Side-chain changes in a nanobody against a ClbS/DfsB family protein

The target is a bacterial four-helix bundle protein of the ClbS/DfsB family: MTLQEIIADIHALNEDLEAYERKYGVLSETFYESYTSGEEPEDDTWMPDWADWAGAYKILFRRREQYPRAIQALRE

The starting binder is a nanobody (VHH): EVQLVESGGGLVQPGGSLRLSCAASGFTFDYRAMSWVRQAPGKGLEWVATINHEVDRIDYVDSVKGRFTISRDNAKKSLYLQMNSLRAEDTAVYYCAKSTGLDDDDRYRGQGTLVTVSS

Co-folded model of the target and the binder:
Amino acid sequence: MTLQEIIADIHALNEDLEAYERKYGVLSETFYESYTSGEEPEDDTWMPDWADWAGAYKILFRRREQYPRAIQALRE
Amino acid sequence: EVQLVESGGGLVQPGGSLRLSCAASGFTFDYRAMSWVRQAPGKGLEWVATINHEVDRIDYVDSVKGRFTISRDNAKKSLYLQMNSLRAEDTAVYYCAKSTGLDDDDRYRGQGTLVTVSS
């Protein structure tokens, strides 16, 4: 991925996380800890959102690991 | 623009099998969780199954566990539902769906494919 693509993904992922946080009333860190421990929503219709929310959170951390490496490559 | 096209529905006897497909375009399919939802005649939408982008978490509604298998092929931008041991109560229009994170009327569904389970 290019540096521009990494930055664009980070911004888009943060927007998605903020939307889910507003909809479900908790910050993504709290949600993710519960979700990965196996908690399921009481309303089955929330399952698509929760799966996407968890995925976005996980991808964001991957992009934030990629970002320092992309910056270091430009300096070399 | 987002496009989702379901196929593979039809008439099948109880106990039979069908494989549904969904072709996706217009978004980054590889990074999104995908779902199957269904609507029985005269009923509301029911969530059926969800698969995350890494295929390390898959969830099903209790009524289909052990009978249905959701899968995806990220290279082909495709989502699948293998339905075995079909029952009359599985009769519905099946839709593949992409979550938007904004939940604006779930407008990211395809046209649906009809599954009829009848003797």

The site lies on the target's helices. It combines an acidic stretch (target Asp9, Glu15, Asp16, Asp52), a largely nonpolar strip (target Met47, Pro48, Ala51, Gly55, Ile59) and a basic edge (target Lys58, Arg62, Arg63). All structures and binding outcomes here come from computation, not measurement.

Target residues are labelled as such, and all others belong to the binder. Numbering runs sequentially along each chain, without an antibody scheme. Each variant is built from and compared with the current lead, initially the starting binder.

1. Q: His53 in CDR2 rests on target Gly55 and Ile59, while Ser99 in CDR3 hydrogen-bonds to target Asp49 and touches target Asp52. What do His53Gln and Ser99Ala do?

A: Computed binding goes up, and this variant becomes the current lead. Gln53 keeps the packing and hydrogen-bonds to the backbone and side chain of target Asp52, while Tyr31 gains a bond to target Asp9. These additions may outweigh the lost serine bond.

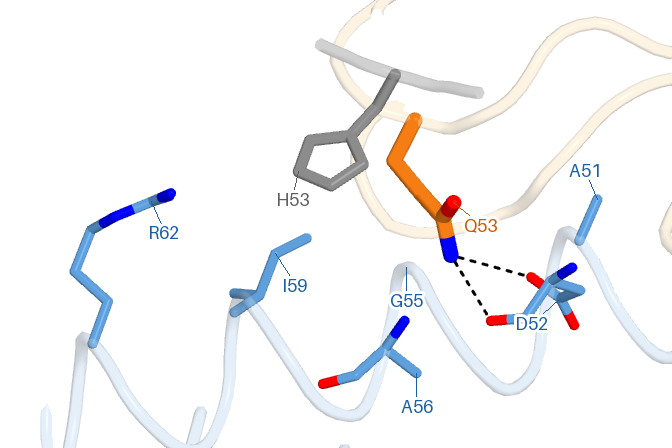
His53Gln near target Asp52, Gly55 and Ile59, with the old side chain gray, the new one orange and target residues blue. The close-ups each come from a single predicted structure, whose polar contacts are dashed; the description keeps to bonds found in a majority of the models.

2. Q: In CDR1, Tyr31 hydrogen-bonds to target Asp9 and Arg63, and Arg32 forms salt bridges with target Asp16 and Asp52. Gln53 bonds to target Asp52, and Asp104 grazes target Lys23. How do Tyr31Asp, Arg32Lys, Gln53Asn and Asp104Glu fare?

A: The result is a predicted loss. Lys32 keeps the salt bridges, but Asp31 puts a negative charge beside target Asp9, Asn53 loses the glutamine's bonds, and Glu104 makes no lasting contact. Repulsion and shorter reach are plausible causes.

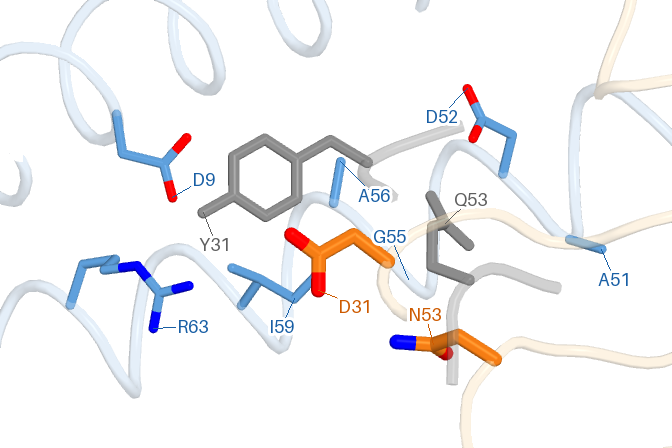
Tyr31Asp and Gln53Asn with target Asp9, Asp52, Ile59 and Arg63.

3. Q: Ser35 in CDR1 brushes target Pro48, and Thr100 in CDR3 lies against target Asp49. What follows from Ser35Thr and Thr100Ser?

A: This variant scores above the current lead and replaces it. Thr35 sits more fully against target Pro48, while Ser100 only skims target Tyr20, Asp49 and Asp52. The added methyl at position 35 may suit the proline ring, but neither change is tested alone.

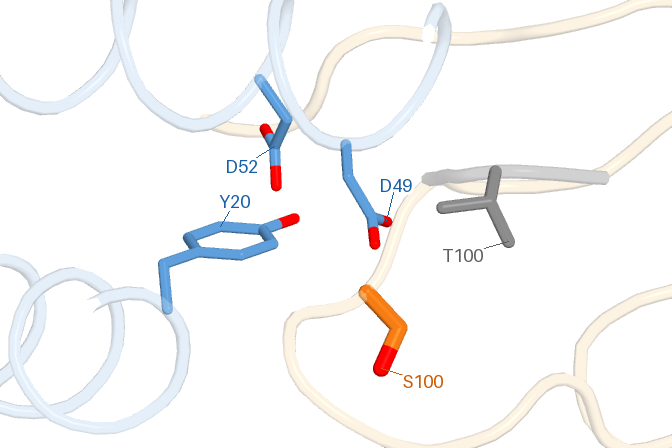
Thr100Ser near target Tyr20, Asp49 and Asp52, with the old binder laid onto the new pose.

4. Q: Gln53 hydrogen-bonds to target Asp52, and Arg57 in CDR2 to target Tyr35. What happens with Gln53Phe and Arg57Phe?

A: Computed binding goes down. Phe57 meets target Met47, but Phe53 finds no stable partner, the binder shifts, and Tyr31 loses its hydrogen bonds. Nonpolar rings probably cannot replace the polar links that position the loop.

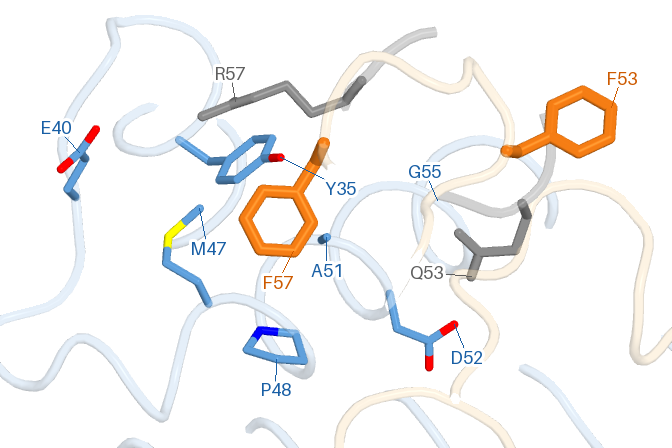
Gln53Phe and Arg57Phe with target Tyr35, Met47 and Asp52.

5. Q: Arg57 bonds to target Tyr35, and Ala99 nestles against target Pro48 and Asp52. Where do Arg57Trp and Ala99Tyr leave the design?

A: It scores below the current lead. Trp57 covers target Met47, Pro48 and Ala51, and Tyr99 hydrogen-bonds to target Asp49. However, Trp47 and Asp59 lose target Met47, and Tyr31 loses its bond to target Arg63. The large rings may displace more useful contacts than they add.

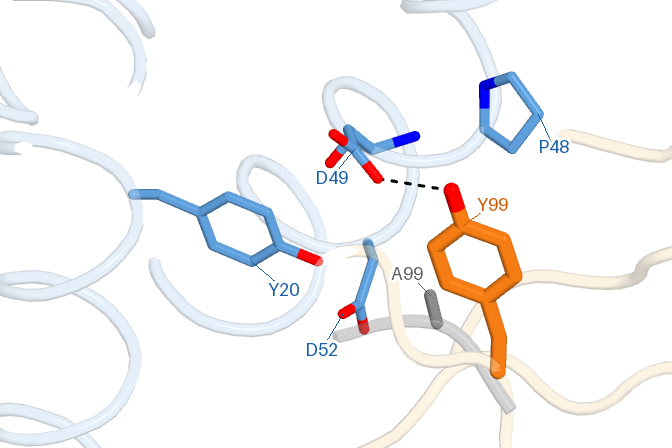
Ala99Tyr among target Tyr20, Pro48, Asp49 and Asp52.

6. Q: Starting again from Arg57 on target Tyr35 and Ala99 on target Pro48 and Asp52, what do Arg57His and Ala99Leu bring?

A: They bring a predicted loss. Both new side chains keep the old partners, and His57 adds target Ala51. Framework Trp47 loses target Met47, but the contacts do not clearly explain the result.

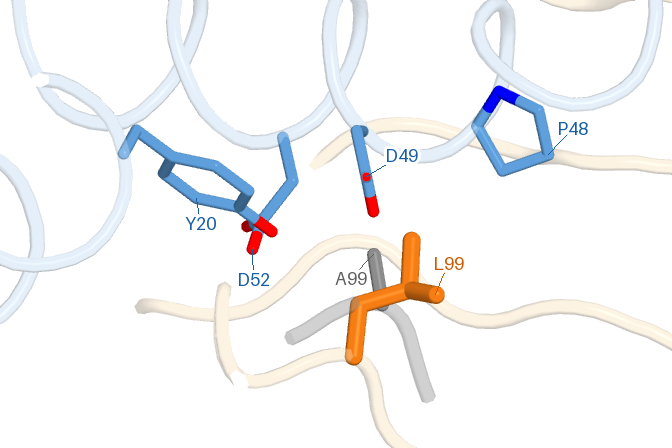
Ala99Leu beside target Pro48, Asp49 and Asp52.

7. Q: Arg32 pairs with target Asp16 and Asp52, and Gln53 also bonds to the latter. What is the effect of Arg32Tyr and Gln53Met?

A: Computed binding goes down sharply. Tyr32 hardly reaches target Asp52, Met53 retains only target Gly55, and Ala33 loses its backbone bond to target Asp52. Stripping that carboxylate of its charged and polar partners is the likely cost.

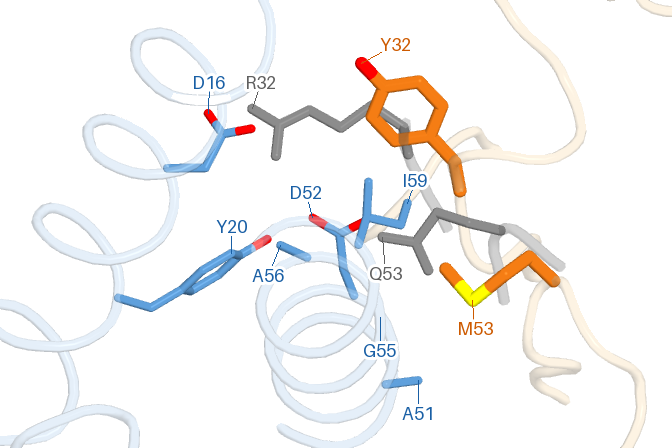
Gln53Met and Arg32Tyr with target Asp16, Asp52 and Gly55.

8. Q: Thr35 rests on target Pro48, Leu102 in CDR3 grazes target Lys23, and Val55 (CDR2) and Arg107 (CDR3) have no regular target partner. How do Thr35Ser, Val55Gly, Leu102Asn and Arg107Lys compare?

A: A large predicted gain makes this the current lead. Asn102 hydrogen-bonds to target Glu15 and, through its backbone, to target Asp16. Ser35 and Lys107 both touch target Pro48, Gly55 stays out of contact, and Arg57 loses its hydrogen bond to target Tyr35. An amide plausibly suits the acidic patch better than leucine, though the credit cannot be divided among the changes.

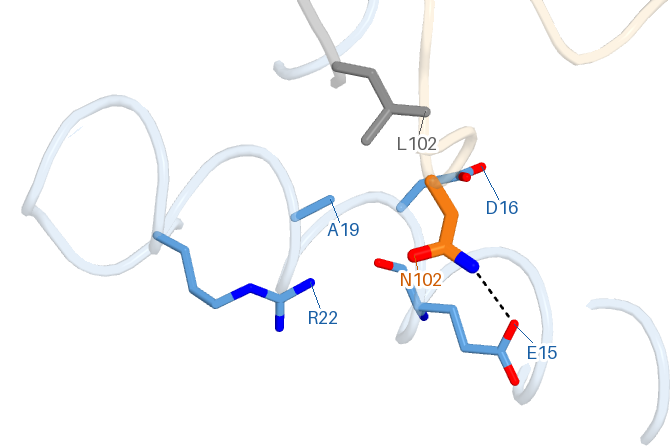
Leu102Asn near target Glu15, Asp16 and Ala19, with the old binder laid onto the new pose.

9. Q: Ala33 in CDR1 lies against target Ala51 and Asp52. Its backbone bonds to that aspartate, as does Gln53. What comes of Ala33Ser and Gln53Ile?

A: The variant scores far below the current lead. No reliable arrangement of the complex emerges, so its contacts are unknown. Isoleucine's inability to form side-chain hydrogen bonds may contribute.

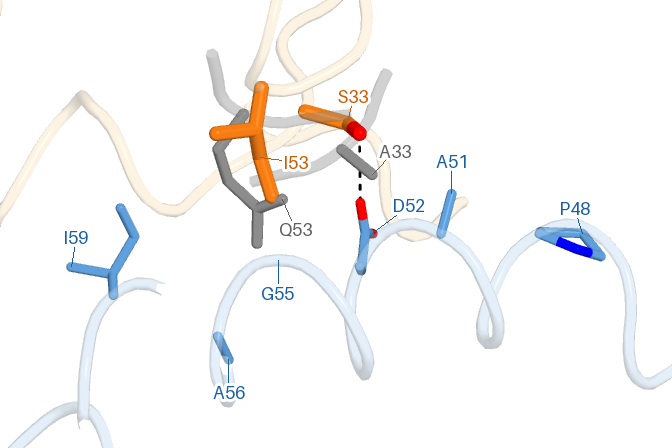
Gln53Ile and Ala33Ser with target Ala51, Asp52 and Gly55.

10. Q: Tyr31 bonds to target Asp9 and Arg63, Arg32 pairs with target Asp16 and Asp52, Asp56 in CDR2 pairs with target Lys58, and Ser100 skims target Tyr20. What do Tyr31Ile, Arg32Ala, Asp56Glu and Ser100Tyr yield?

A: The predicted loss is large. Glu56 keeps its salt bridge, Ile31 touches target Asp9 and Leu13, and Tyr100 meets target Ala19, but the binder shifts. Removing the polar side-chain links at positions 31 and 32 probably loosens CDR1.

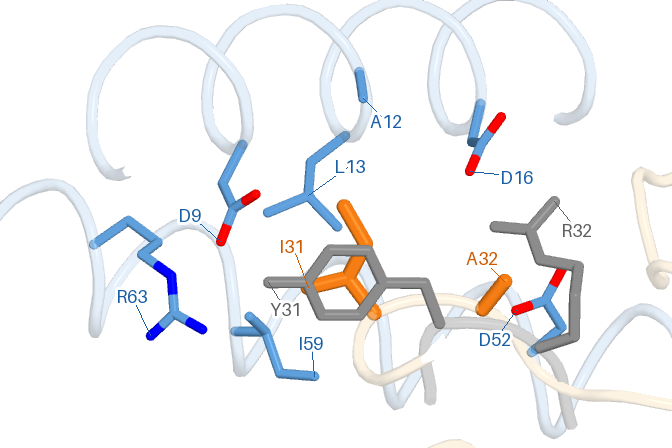
Tyr31Ile and Arg32Ala with target Asp9, Asp16, Asp52 and Arg63.

11. Q: Gln53 bonds to target Asp52, and Asn102 to target Glu15 and Asp16. What happens when Gln53His and Asn102Leu restore the starting residues?

A: Computed binding goes down steeply. His53 still lies on target Gly55 and Ile59, and Leu102 meets target Ala19 and Lys23, but the hydrogen bonds at both positions vanish. Packing alone seems a poor substitute.

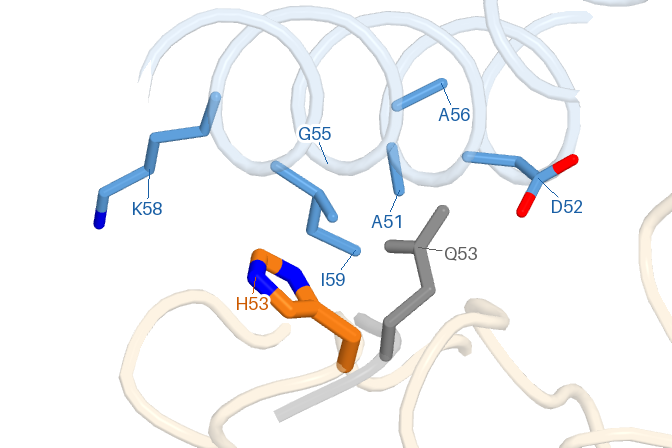
Gln53His beside target Asp52, Gly55 and Ile59.

12. Q: Arg32 bridges target Asp16 and Asp52, while Gln53 spans target Asp52, Gly55 and Ile59. How does a variant with Arg32Asn and Gln53Asn do?

A: It scores below the current lead. Both asparagines make only glancing contact, and Asn102 loses its backbone bond to target Asp16. Asparagine appears too short for these positions, and it lacks arginine's charge.

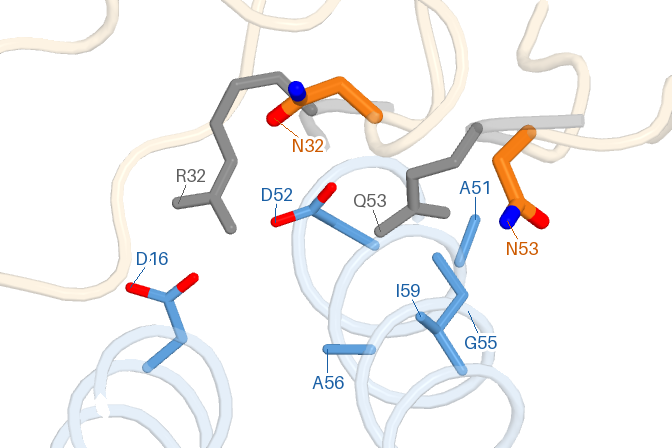
Gln53Asn and Arg32Asn with target Asp16, Asp52 and Ile59.

13. Q: Tyr31 bonds to target Asp9 and Arg63 and leans on target Ile59, while Ser100 brushes target Tyr20. What results from Tyr31Asn and Ser100Met?

A: A predicted loss follows. Asn31 only grazes target Asp9 and Asp52, and Met100 adds no contact. The smaller amide probably cannot reproduce tyrosine's reach and ring packing.

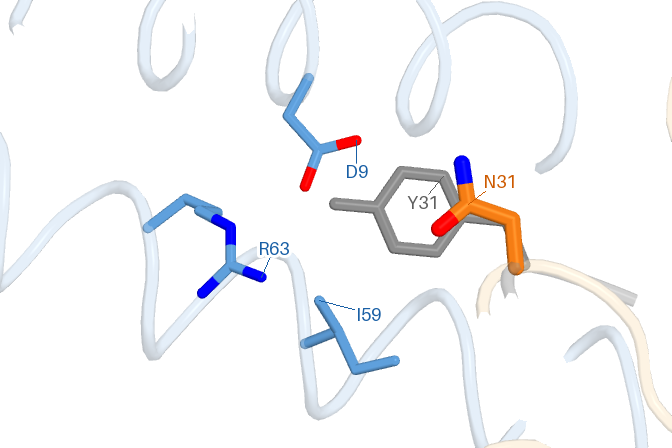
Tyr31Asn with target Asp9, Ile59 and Arg63.

14. Q: Asp59 in CDR2 touches target Met47, and Asn102 bonds to target Glu15 and Asp16. Which way do Asp59Trp and Asn102Tyr move the prediction?

A: Computed binding goes down. Trp59 spreads over target Tyr35, Met47 and Ala51, but Arg57 loses target Tyr35 and Tyr102 holds no consistent contact. The added nonpolar surface apparently fails to repay the lost interactions.

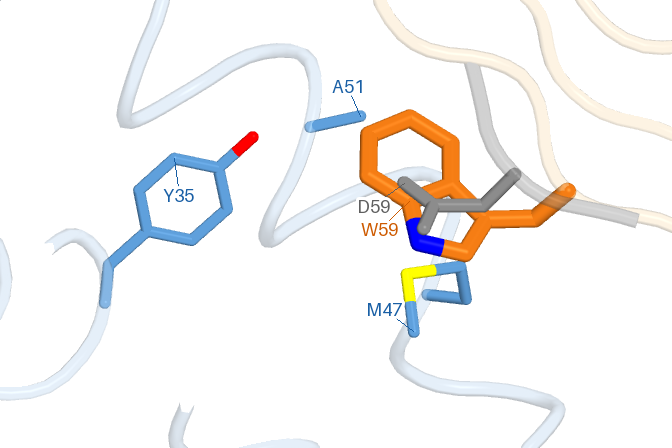
Asp59Trp with target Tyr35, Met47 and Ala51.

15. Q: Glu54 in CDR2 forms a salt bridge with target Arg62, and Asn102 engages target Glu15 and Asp16. What about Glu54Trp with Asn102Lys?

A: The pair gives a large predicted loss, and the binder cannot be placed with confidence. Losing the salt bridge and the amide may both matter, but there are no dependable contacts to confirm this.

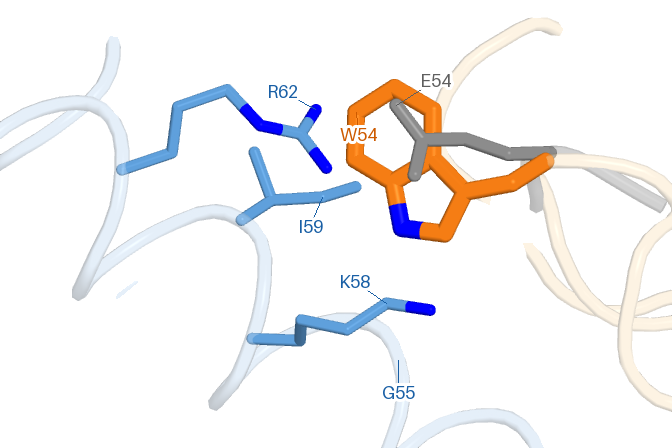
Glu54Trp near target Lys58 and Arg62, with the variant laid onto the earlier design's pose.

16. Q: Gln53 hydrogen-bonds to target Asp52, and Arg57 lies along target Tyr35. How do Gln53Tyr and Arg57Tyr turn out?

A: This variant scores far below the current lead, with no trustworthy binding geometry. A bulky ring at position 53 may fit poorly against the helix, although its effect cannot be separated from that of Tyr57.

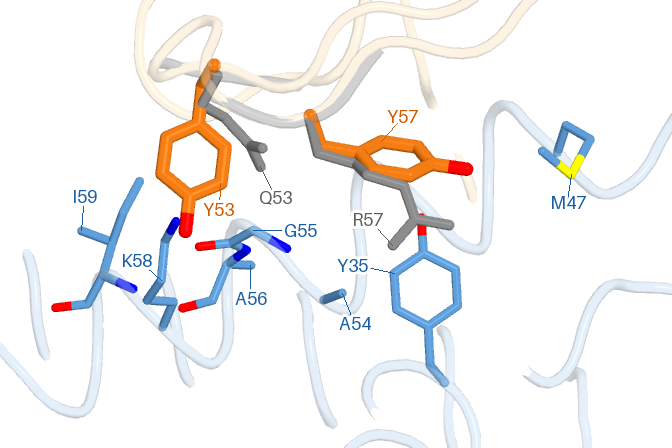
Gln53Tyr and Arg57Tyr near target Tyr35, Gly55 and Ile59, with the variant laid onto the earlier design's pose.

17. Q: Gln53 bonds to target Asp52, Glu54 pairs with target Arg62, Asp56 pairs with target Lys58, and Asn102 bonds to target Glu15 and Asp16. What do Gln53His, Glu54Asp, Asp56Asn and Asn102Leu produce?

A: Computed binding goes down a long way, and the binder's placement is uncertain. Shortening one acid, neutralizing another and replacing both amides probably disturbs too many polar links at once.

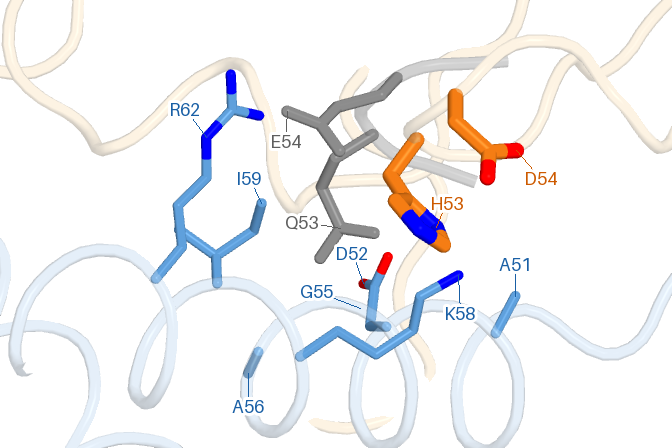
Gln53His and Glu54Asp with target Asp52, Lys58 and Arg62.

18. Q: Gln53 hydrogen-bonds to target Asp52, and Ala99 sits against the same residue. What is the outcome of Gln53His and Ala99Gly?

A: It is a large predicted loss, without a dependable model of the complex. Both changes alter partners of target Asp52, which may explain it, and glycine could also make CDR3 more flexible.

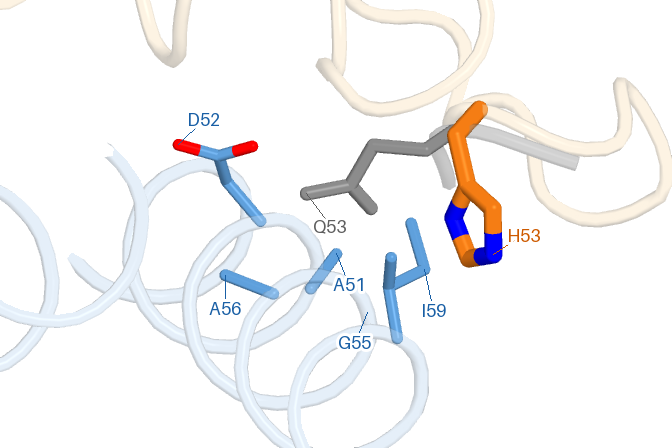
Gln53His with target Ala51, Asp52, Gly55 and Ile59.

19. Q: Arg32 pairs with target Asp16 and Asp52, and Asp59 rests on target Met47. How do Arg32Lys and Asp59Ile perform?

A: The variant scores below the current lead. Lys32 keeps only the bridge to target Asp16, Ile59 meets target Trp46, and Ala33, Ser35 and Trp47 lose some packing. Since lysine reaches both aspartates in variant 2, the cause may be a wider rearrangement rather than lysine's reach alone.

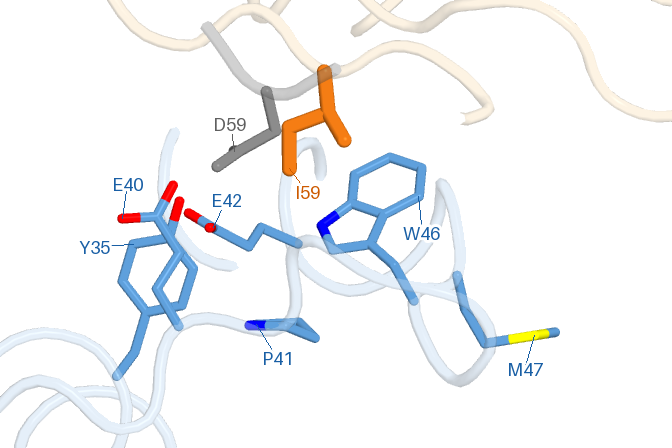
Asp59Ile with target Tyr35, Trp46 and Met47.

The best design overall is variant 8, a large predicted gain over the start, with a confidently modelled interface. It carries His53Gln, Val55Gly, Ser99Ala, Thr100Ser, Leu102Asn and Arg107Lys, with position 35 back to serine.

Its sequence is: EVQLVESGGGLVQPGGSLRLSCAASGFTFDYRAMSWVRQAPGKGLEWVATINQEGDRIDYVDSVKGRFTISRDNAKKSLYLQMNSLRAEDTAVYYCAKASGNDDDDKYRGQGTLVTVSS

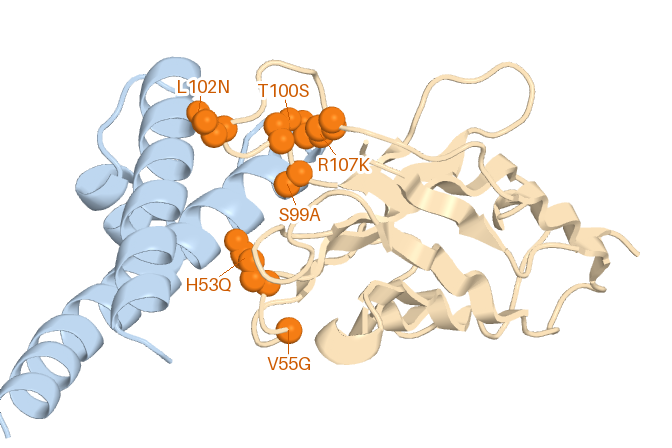
The whole final complex, with the target pale blue, the binder pale orange and side chains that differ from the start as orange spheres.

What does this target want from a binder? Every variant combines changes, so single-position preferences are inferences. The predictions favor a polar network around target Asp52: a long positive side chain at 32 (arginine, which also reaches target Asp16), the backbone of Ala33, and glutamine at 53. Every variant that replaces Gln53 is a predicted loss, whether the substitute is shorter, aromatic or aliphatic.

Around that center, the predictions favor Tyr31 linking target Asp9 and Arg63, a small amide at 102 for target Glu15 and Asp16, and acids at 54 and 56 facing target Arg62 and Lys58. They also favor small residues at 99 and 100, with Ser35, Trp47 and Lys107 gathered around target Pro48.

They disfavor a negative charge beside target Asp9, removal of the positive charge at 32, and bulky substitutions at 57, 59, 99 or 100. In these models, extra packing does not make up for lost hydrogen bonds and salt bridges.